# Editing a nanobody against a DUF6504 protein

The target is a DUF6504 domain-containing protein from Chloroflexota.

Target sequence: MSRFYAAGEKIAVETDEAQHPMSYIWQLQHYDVENIADHWRIDEDWWQQRLWRDYFKLTTTSGYLVLIYHDLVADNWYLQRVYD

Starting nanobody, numbered sequentially along the chain: QVQLVESGGGSVQAGGSLRLSCAASGSIDDSFSFGWFRQAPGKEREGVAALRVGDGSTYYADSVKGRFTVSLDNAKNTVYLQMNSLKPEDTALYYCAALVLYFDDDDRVRAKLYWGQGTQVTVSA

Predicted complex (target, then binder):
Amino acid sequence: MSRFYAAGEKIAVETDEAQHPMSYIWQLQHYDVENIADHWRIDEDWWQQRLWRDYFKLTTTSGYLVLIYHDLVADNWYLQRVYD
Amino acid sequence: QVQLVESGGGSVQAGGSLRLSCAASGSIDDSFSFGWFRQAPGKEREGVAALRVGDGSTYYADSVKGRFTVSLDNAKNTVYLQMNSLKPEDTALYYCAALVLYFDDDDRVRAKLYWGQGTQVTVSA
């Protein structure tokens, strides 16, 4: 189990009206979200640098389980972990 | 369960230098962000400098830019604040803080904030 912070790899994400991920592009490949297994948000007002992230643990139709997050300050998405 | 212990405070004449140290219990890794804060009597605590371990980024309050430098020594699990060209206005109790990302029991990323006890810096005219 990892206990470190890593920014992850920046990805492009398509969302539904609730801002939940529907698909993403990683390494020039398109992945469709099958199921959102868990969803949570962290919001920490760390001096001058708000930590505001919306996390999704999800499965893809291609069979991956991944952790992605939306950095709500910079409006960027990241693939942080691919589970094995 | 992270403990932070500051040291290096003291009295110095204006124009002098001090280096503060913040020793963290356990190993520092990419999950850590560190900050130095200060509080002068009768004033609110204010941020001074910050360092994110994962990408090495730093931030400084305008009042200390060019005079203060935050740095990390991973081998010693210690964050430093080098304070140069000190002014009487820098007199304060200086605190180290750490914001640590971790996976909780449900495998969710969370953040927790830890504070040290502080070290006094006094700059005389």

All structures here are computed, and whether an edit helps, harms or preserves binding is a prediction rather than a measurement.

## Round 1

With G35→N in CDR1, A50→I in CDR2 and R108→Y in CDR3, the modelled interface deteriorates. N35 and I50 both reach target Q49. Y108 stays against target W40, but replaces arginine's salt bridge to target D38 with a neutral hydrogen bond. That may be the cost, though three simultaneous edits leave the cause open.

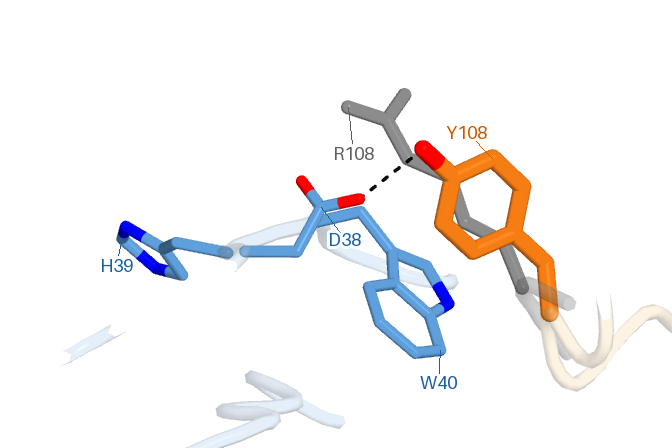
R108→Y beside target D38, H39 and W40, with the old side chain gray, the new one orange and target residues blue. Here and below, any dashes link polar atoms that lie close in one sampled model; the text goes by what most predictions agree on, which may be fewer bonds.

## Round 2

R108→L alone is predicted to weaken binding. Leucine still lies against target W40 but offers nothing to the D38 carboxylate. Arginine probably suits this site because it serves both, with an aliphatic stem and a charged tip. The starting design remains the running best.

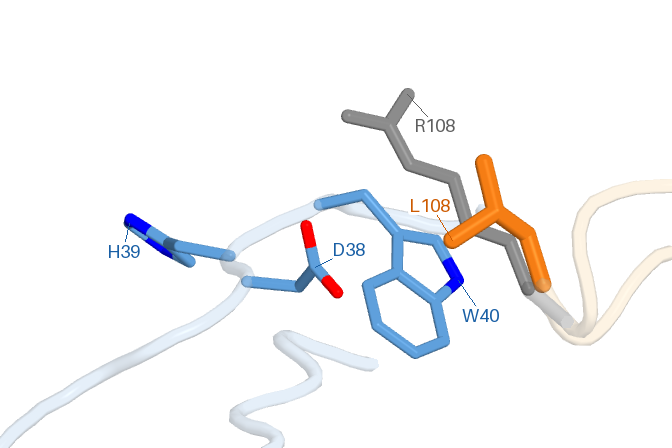
R108→L beside target D38, H39 and W40.

## Round 3

Together, F32→Y in CDR1, Y59→R in CDR2 and L113→S in CDR3 rank higher and become the running best. Position 59 shifts from target W47 and Q48 to Q48 and Q49, and binder S57 gains a hydrogen bond to Q49. Neither aromatic at 32 holds a lasting contact, and S113 largely gives up leucine's contact with target W46. Better engagement of Q49 is a plausible explanation, but no edit is isolated.

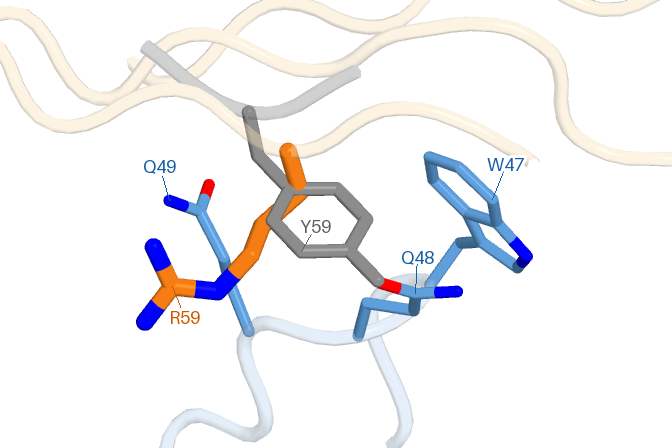
Y59→R beside target W47, Q48 and Q49.

## Round 4

D30→E in CDR1, with V109→Y and S113→R in CDR3, leaves the modelled interface about as good as before. Position 30 stays against target A6. Y109 keeps valine's backbone hydrogen bond to target W40 and reaches F4 and Q80, while R113 forms a salt bridge with target E44. Losses elsewhere, including binder S57's bond to Q49, may offset these gains. The edits are not kept.

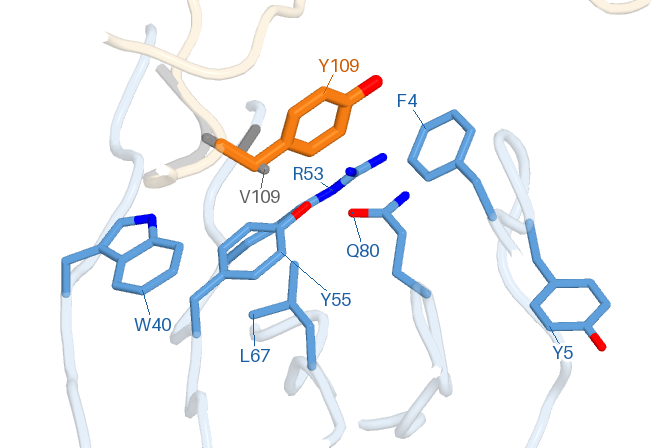
V109→Y among target F4, Y5, W40, R53, Y55, L67 and Q80.

## Round 5

F34→Y in CDR1, with L101→H and D107→W in CDR3, ranks far lower. The nanobody can no longer be placed reliably, so there are no new contacts to read. Previously, L101 lay against target L51, and D107 made salt bridges with target K57 and R81 and a hydrogen bond to Y83. Removing the acid from that basic patch is a reasonable suspect, though untested alone.

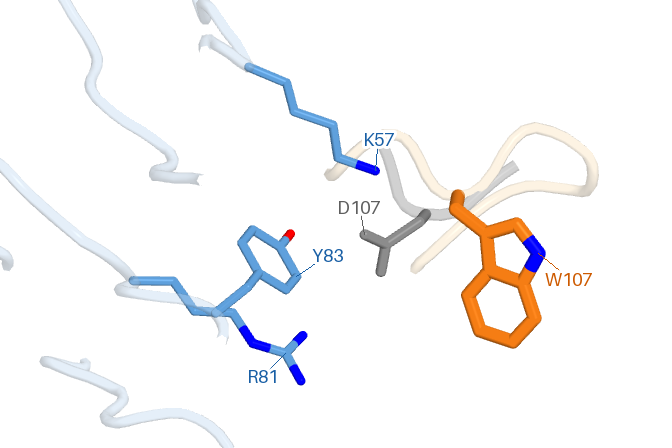
D107→W with target K57, R81 and Y83.

## Round 6

D30→Q, with G54→A and R59→P in CDR2, is predicted to strengthen binding, and all three are carried forward. Position 30 moves from target A6 to A7, which A54 also grazes. Proline keeps arginine's contacts with target Q48 and Q49, so these evidently need no positive charge. Alanine and proline might stiffen CDR2, but the contacts alone do not explain the gain.

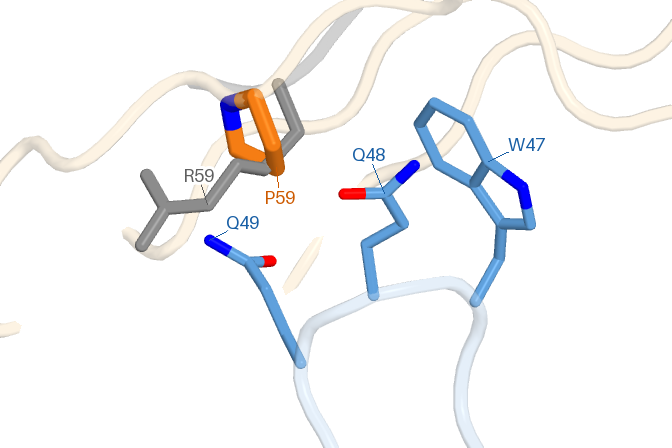
R59→P beside target W47, Q48 and Q49.

## Round 7

Three CDR3 edits, A97→D, A111→N and S113→M, rank below the running best. D97 and N111 add hydrogen bonds to target W46 and E44, the residues their alanines already touched, and M113 leans on both. However, binder S57 loses its backbone bond to target Q49. Burying polar groups where alanines sat may also cost more in lost hydration than the new bonds repay.

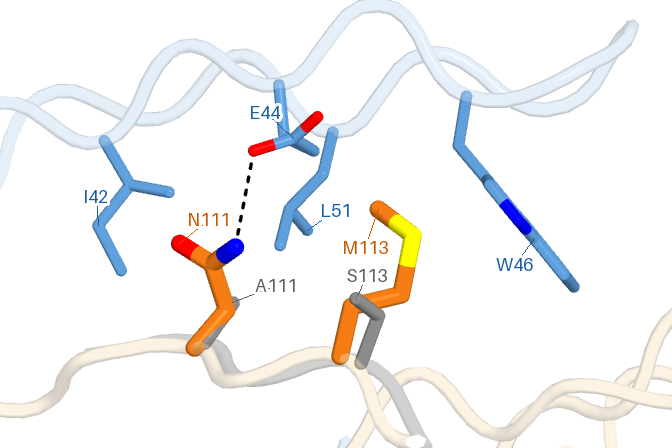
A111→N and S113→M near target I42, E44, W46 and L51.

## Round 8

Q30→E makes no appreciable difference to predicted binding. The side chain moves from target A7 to A6, neither of which offers a charged partner, so the position seems indifferent to charge in this setting. Q30 stays.

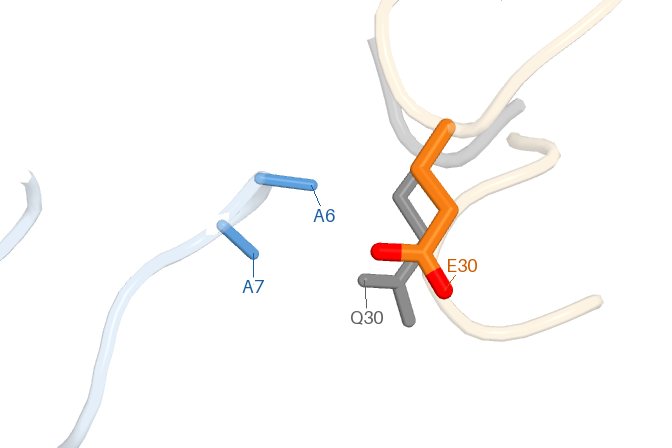
Q30→E beside target A6 and A7.

## Round 9

The modelled interface deteriorates sharply with G35→I, R52→G in CDR2 and L101→R. Isoleucine fills space beside target W46, W47 and Q49, while position 52 only brushes Q49 before and after. R101 keeps leucine's contact with target L51 but brings its charge close to target R53. That repulsion may contribute, as may the loss of binder S57's and P59's hold on Q49.

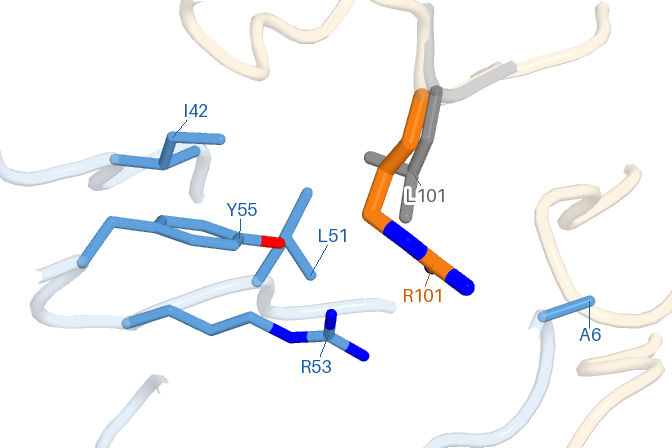
L101→R among target A6, I42, L51, R53 and Y55.

## Round 10

F34→Y, this time alone, improves the modelled interface and joins the running best. Phenylalanine only grazed target W46, and tyrosine makes no persistent contact, so the effect is probably indirect, through the shape of CDR1. Binder Q30 now hydrogen-bonds to the backbone of target Y5, and binder Y32 bonds to the backbone of R50 and rests against L51, which binder L101 releases. In hindsight, round 5's collapse more likely came from its CDR3 edits.

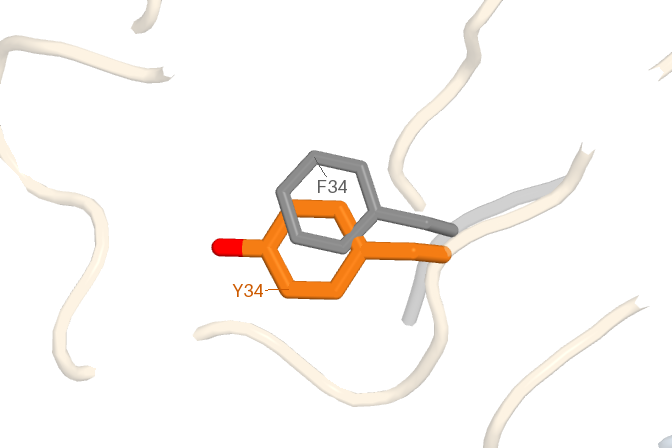
F34→Y, with no target residue near enough to be drawn.

## Round 11

S33→T in CDR1 is predicted to weaken binding. Serine hydrogen-bonds to target W46 and Q49; threonine touches both but bonds to neither. Binder S57 also loses a bond to Q49, and Q30 its bond to Y5. The extra methyl group probably keeps the hydroxyl from sitting properly in a tight site.

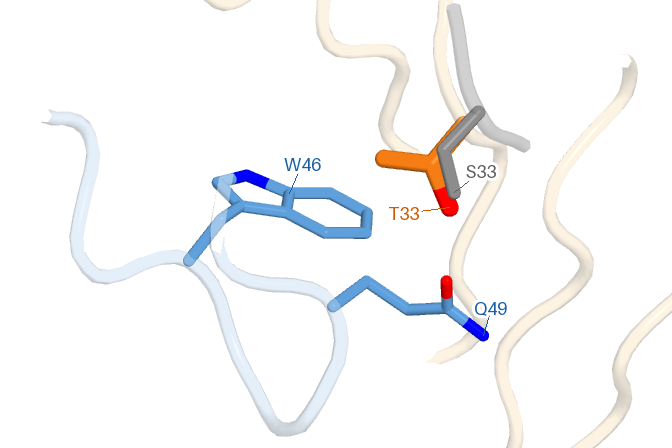
S33→T beside target W46 and Q49.

## Round 12

S33→F, A54→M and R108→W together rank lower. F33 spreads across target W46, Q49, R50 and L51, and M54 extends beyond A7 to Y78. Yet serine's hydrogen bonds are gone, and W108 touches target D38 and W40 without a salt bridge. As rounds 2 and 11 suggest, added bulk seems a poor substitute for these polar interactions.

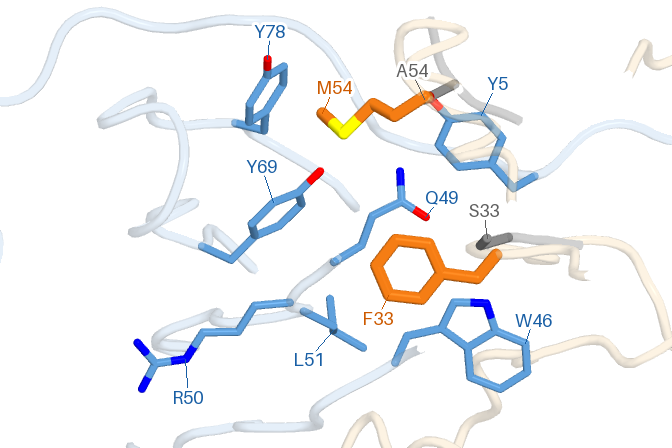
S33→F and A54→M near target Y5, W46, Q49, R50, L51, Y69 and Y78.

## Round 13

With S113→K, predicted binding is essentially unchanged, and serine stays. Lysine keeps the contact with target W46 and adds a salt bridge to E44, while binder Q30 loses its bond to Y5. As with arginine in round 4, pairing with E44 brings no net benefit, perhaps because water competes well for these charges.

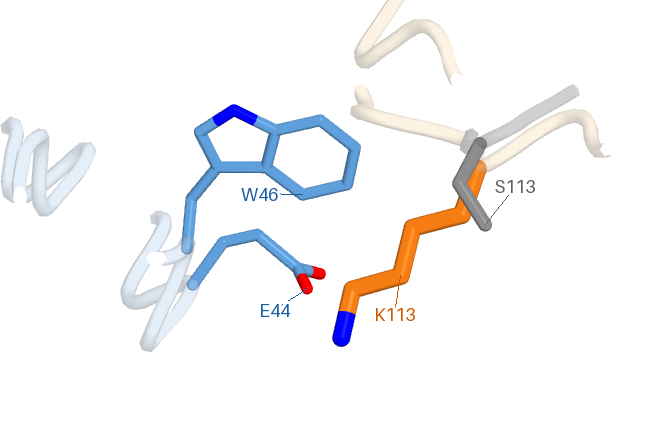
S113→K beside target E44 and W46.

## Round 14

The modelled interface deteriorates with Y32→M. Tyrosine lay against target Q49 and L51 and hydrogen-bonded to the R50 backbone; methionine, lacking both ring and hydroxyl, contacts R53 instead. Binder Q30, S33 and R52 each lose a hydrogen bond too, suggesting that Y32 helps position its neighbours.

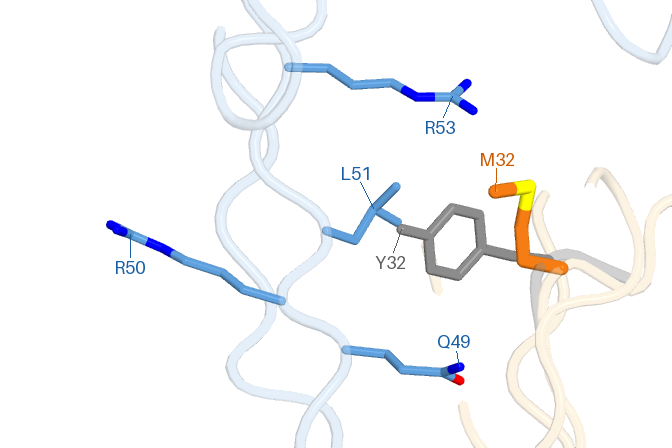
Y32→M among target Q49, R50, L51 and R53.

## Round 15

Q30→E, R52→Y and F103→Y in CDR3 are predicted to weaken binding greatly. E30 loses the bond to the target Y5 backbone, which glutamine's amide can donate and a carboxylate cannot. Y52 touches target Q49 without the former backbone bond, and binder S33 and S57 lose their bonds to Q49 too. Y103 keeps target L67 but leaves R3 and Y5. Q30→E was harmless in round 8, but that preceded the Y5 bond, so any of the three could contribute.

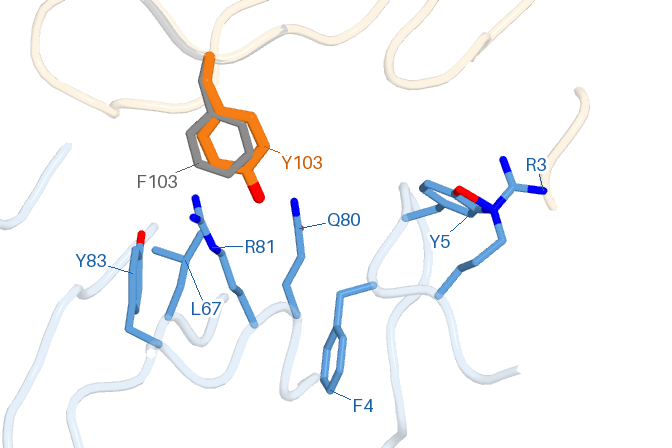
F103→Y among target R3, F4, Y5, L67, Q80, R81 and Y83.

## Round 16

Y32→P, L51→Y in CDR2 and R110→F in CDR3 rank far below the running best. Proline retains contact with target L51 but loses Q49 and the R50 bond. Binder positions 51 and 110 have little contact before or after. The backbone bonds from binder R52 and S57 to Q49 also vanish. Losing Y32 probably matters, as in round 14, and proline may additionally distort CDR1.

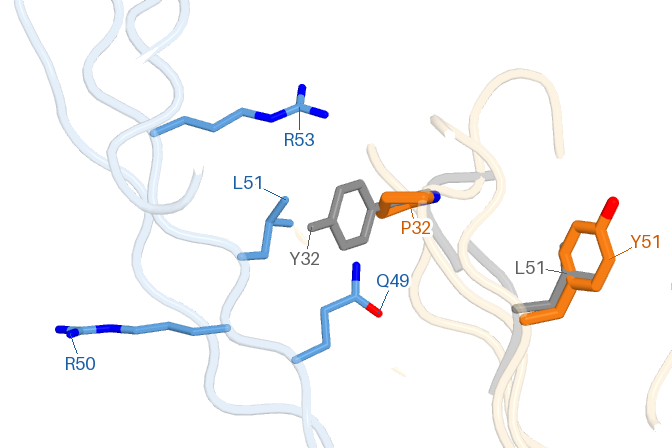
Binder edits Y32→P and L51→Y near target Q49, R50, L51 and R53.

## Round 17

With A50→V, R52→T and F103→Y, the modelled interface deteriorates. Valine touches target W47 as alanine did, and T52 bonds to target Q49 through its side chain instead of its backbone. Y103 gains a hydrogen bond to target Q80 but gives up R3, Y5 and L67, and binder Q30, Y32 and S57 each lose a bond. Positions 52 and 103 change together here and in round 15, so their effects cannot be separated.

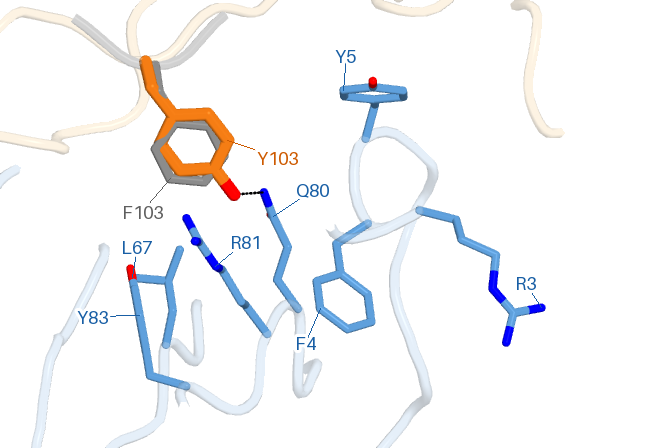
F103→Y beside target R3, F4, Y5, L67, Q80, R81 and Y83.

## What this target wants from a binder

The best design overall comes from round 10 and carries D30→Q, F32→Y, F34→Y, G54→A, Y59→P and L113→S. It ranks far above the start, with a confidently predicted interface.

Final sequence: QVQLVESGGGSVQAGGSLRLSCAASGSIDQSYSYGWFRQAPGKEREGVAALRVADGSTPYADSVKGRFTVSLDNAKNTVYLQMNSLKPEDTALYYCAALVLYFDDDDRVRAKSYWGQGTQVTVSA

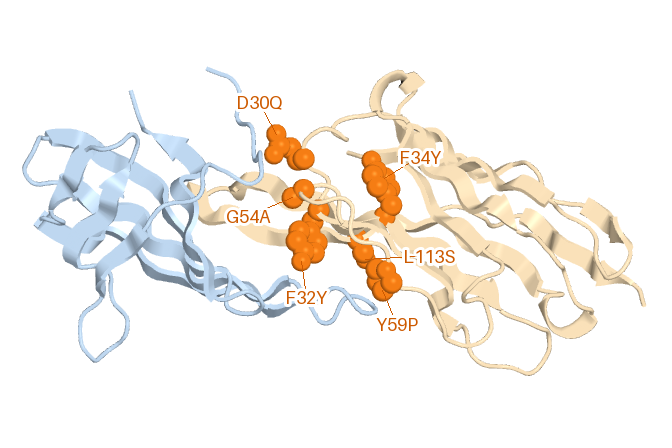
The final complex, with the target pale blue, the binder pale orange and side chains that differ from the start as orange spheres.

Around the target loop from W46 to R50, the predictions favor precise hydrogen bonding: a small serine at binder 33, a tyrosine at 32, and R52 and S57 holding target Q49. Y34 appears to support this arrangement indirectly, while Q30 reaches the target Y5 backbone. Binder F37, A50, A61, A97 and L99 supply nonpolar cover for target W46 and W47.

In CDR3, they favor complementary charges: arginine at 108 for target D38 and, on less direct evidence, an acid at 107 for K57 and R81. V109 bonds through its backbone to target W40, and F103 provides an aromatic surface for R3, Y5 and L67.

The predictions argue against enlarging S33, replacing Y32 or removing the charge at 108, and more tentatively against placing a positive charge near target R53. A salt bridge from 113 to target E44 earns nothing overall. Extra contacts repeatedly fail to pay when the hydrogen bonds around target Q49 are lost.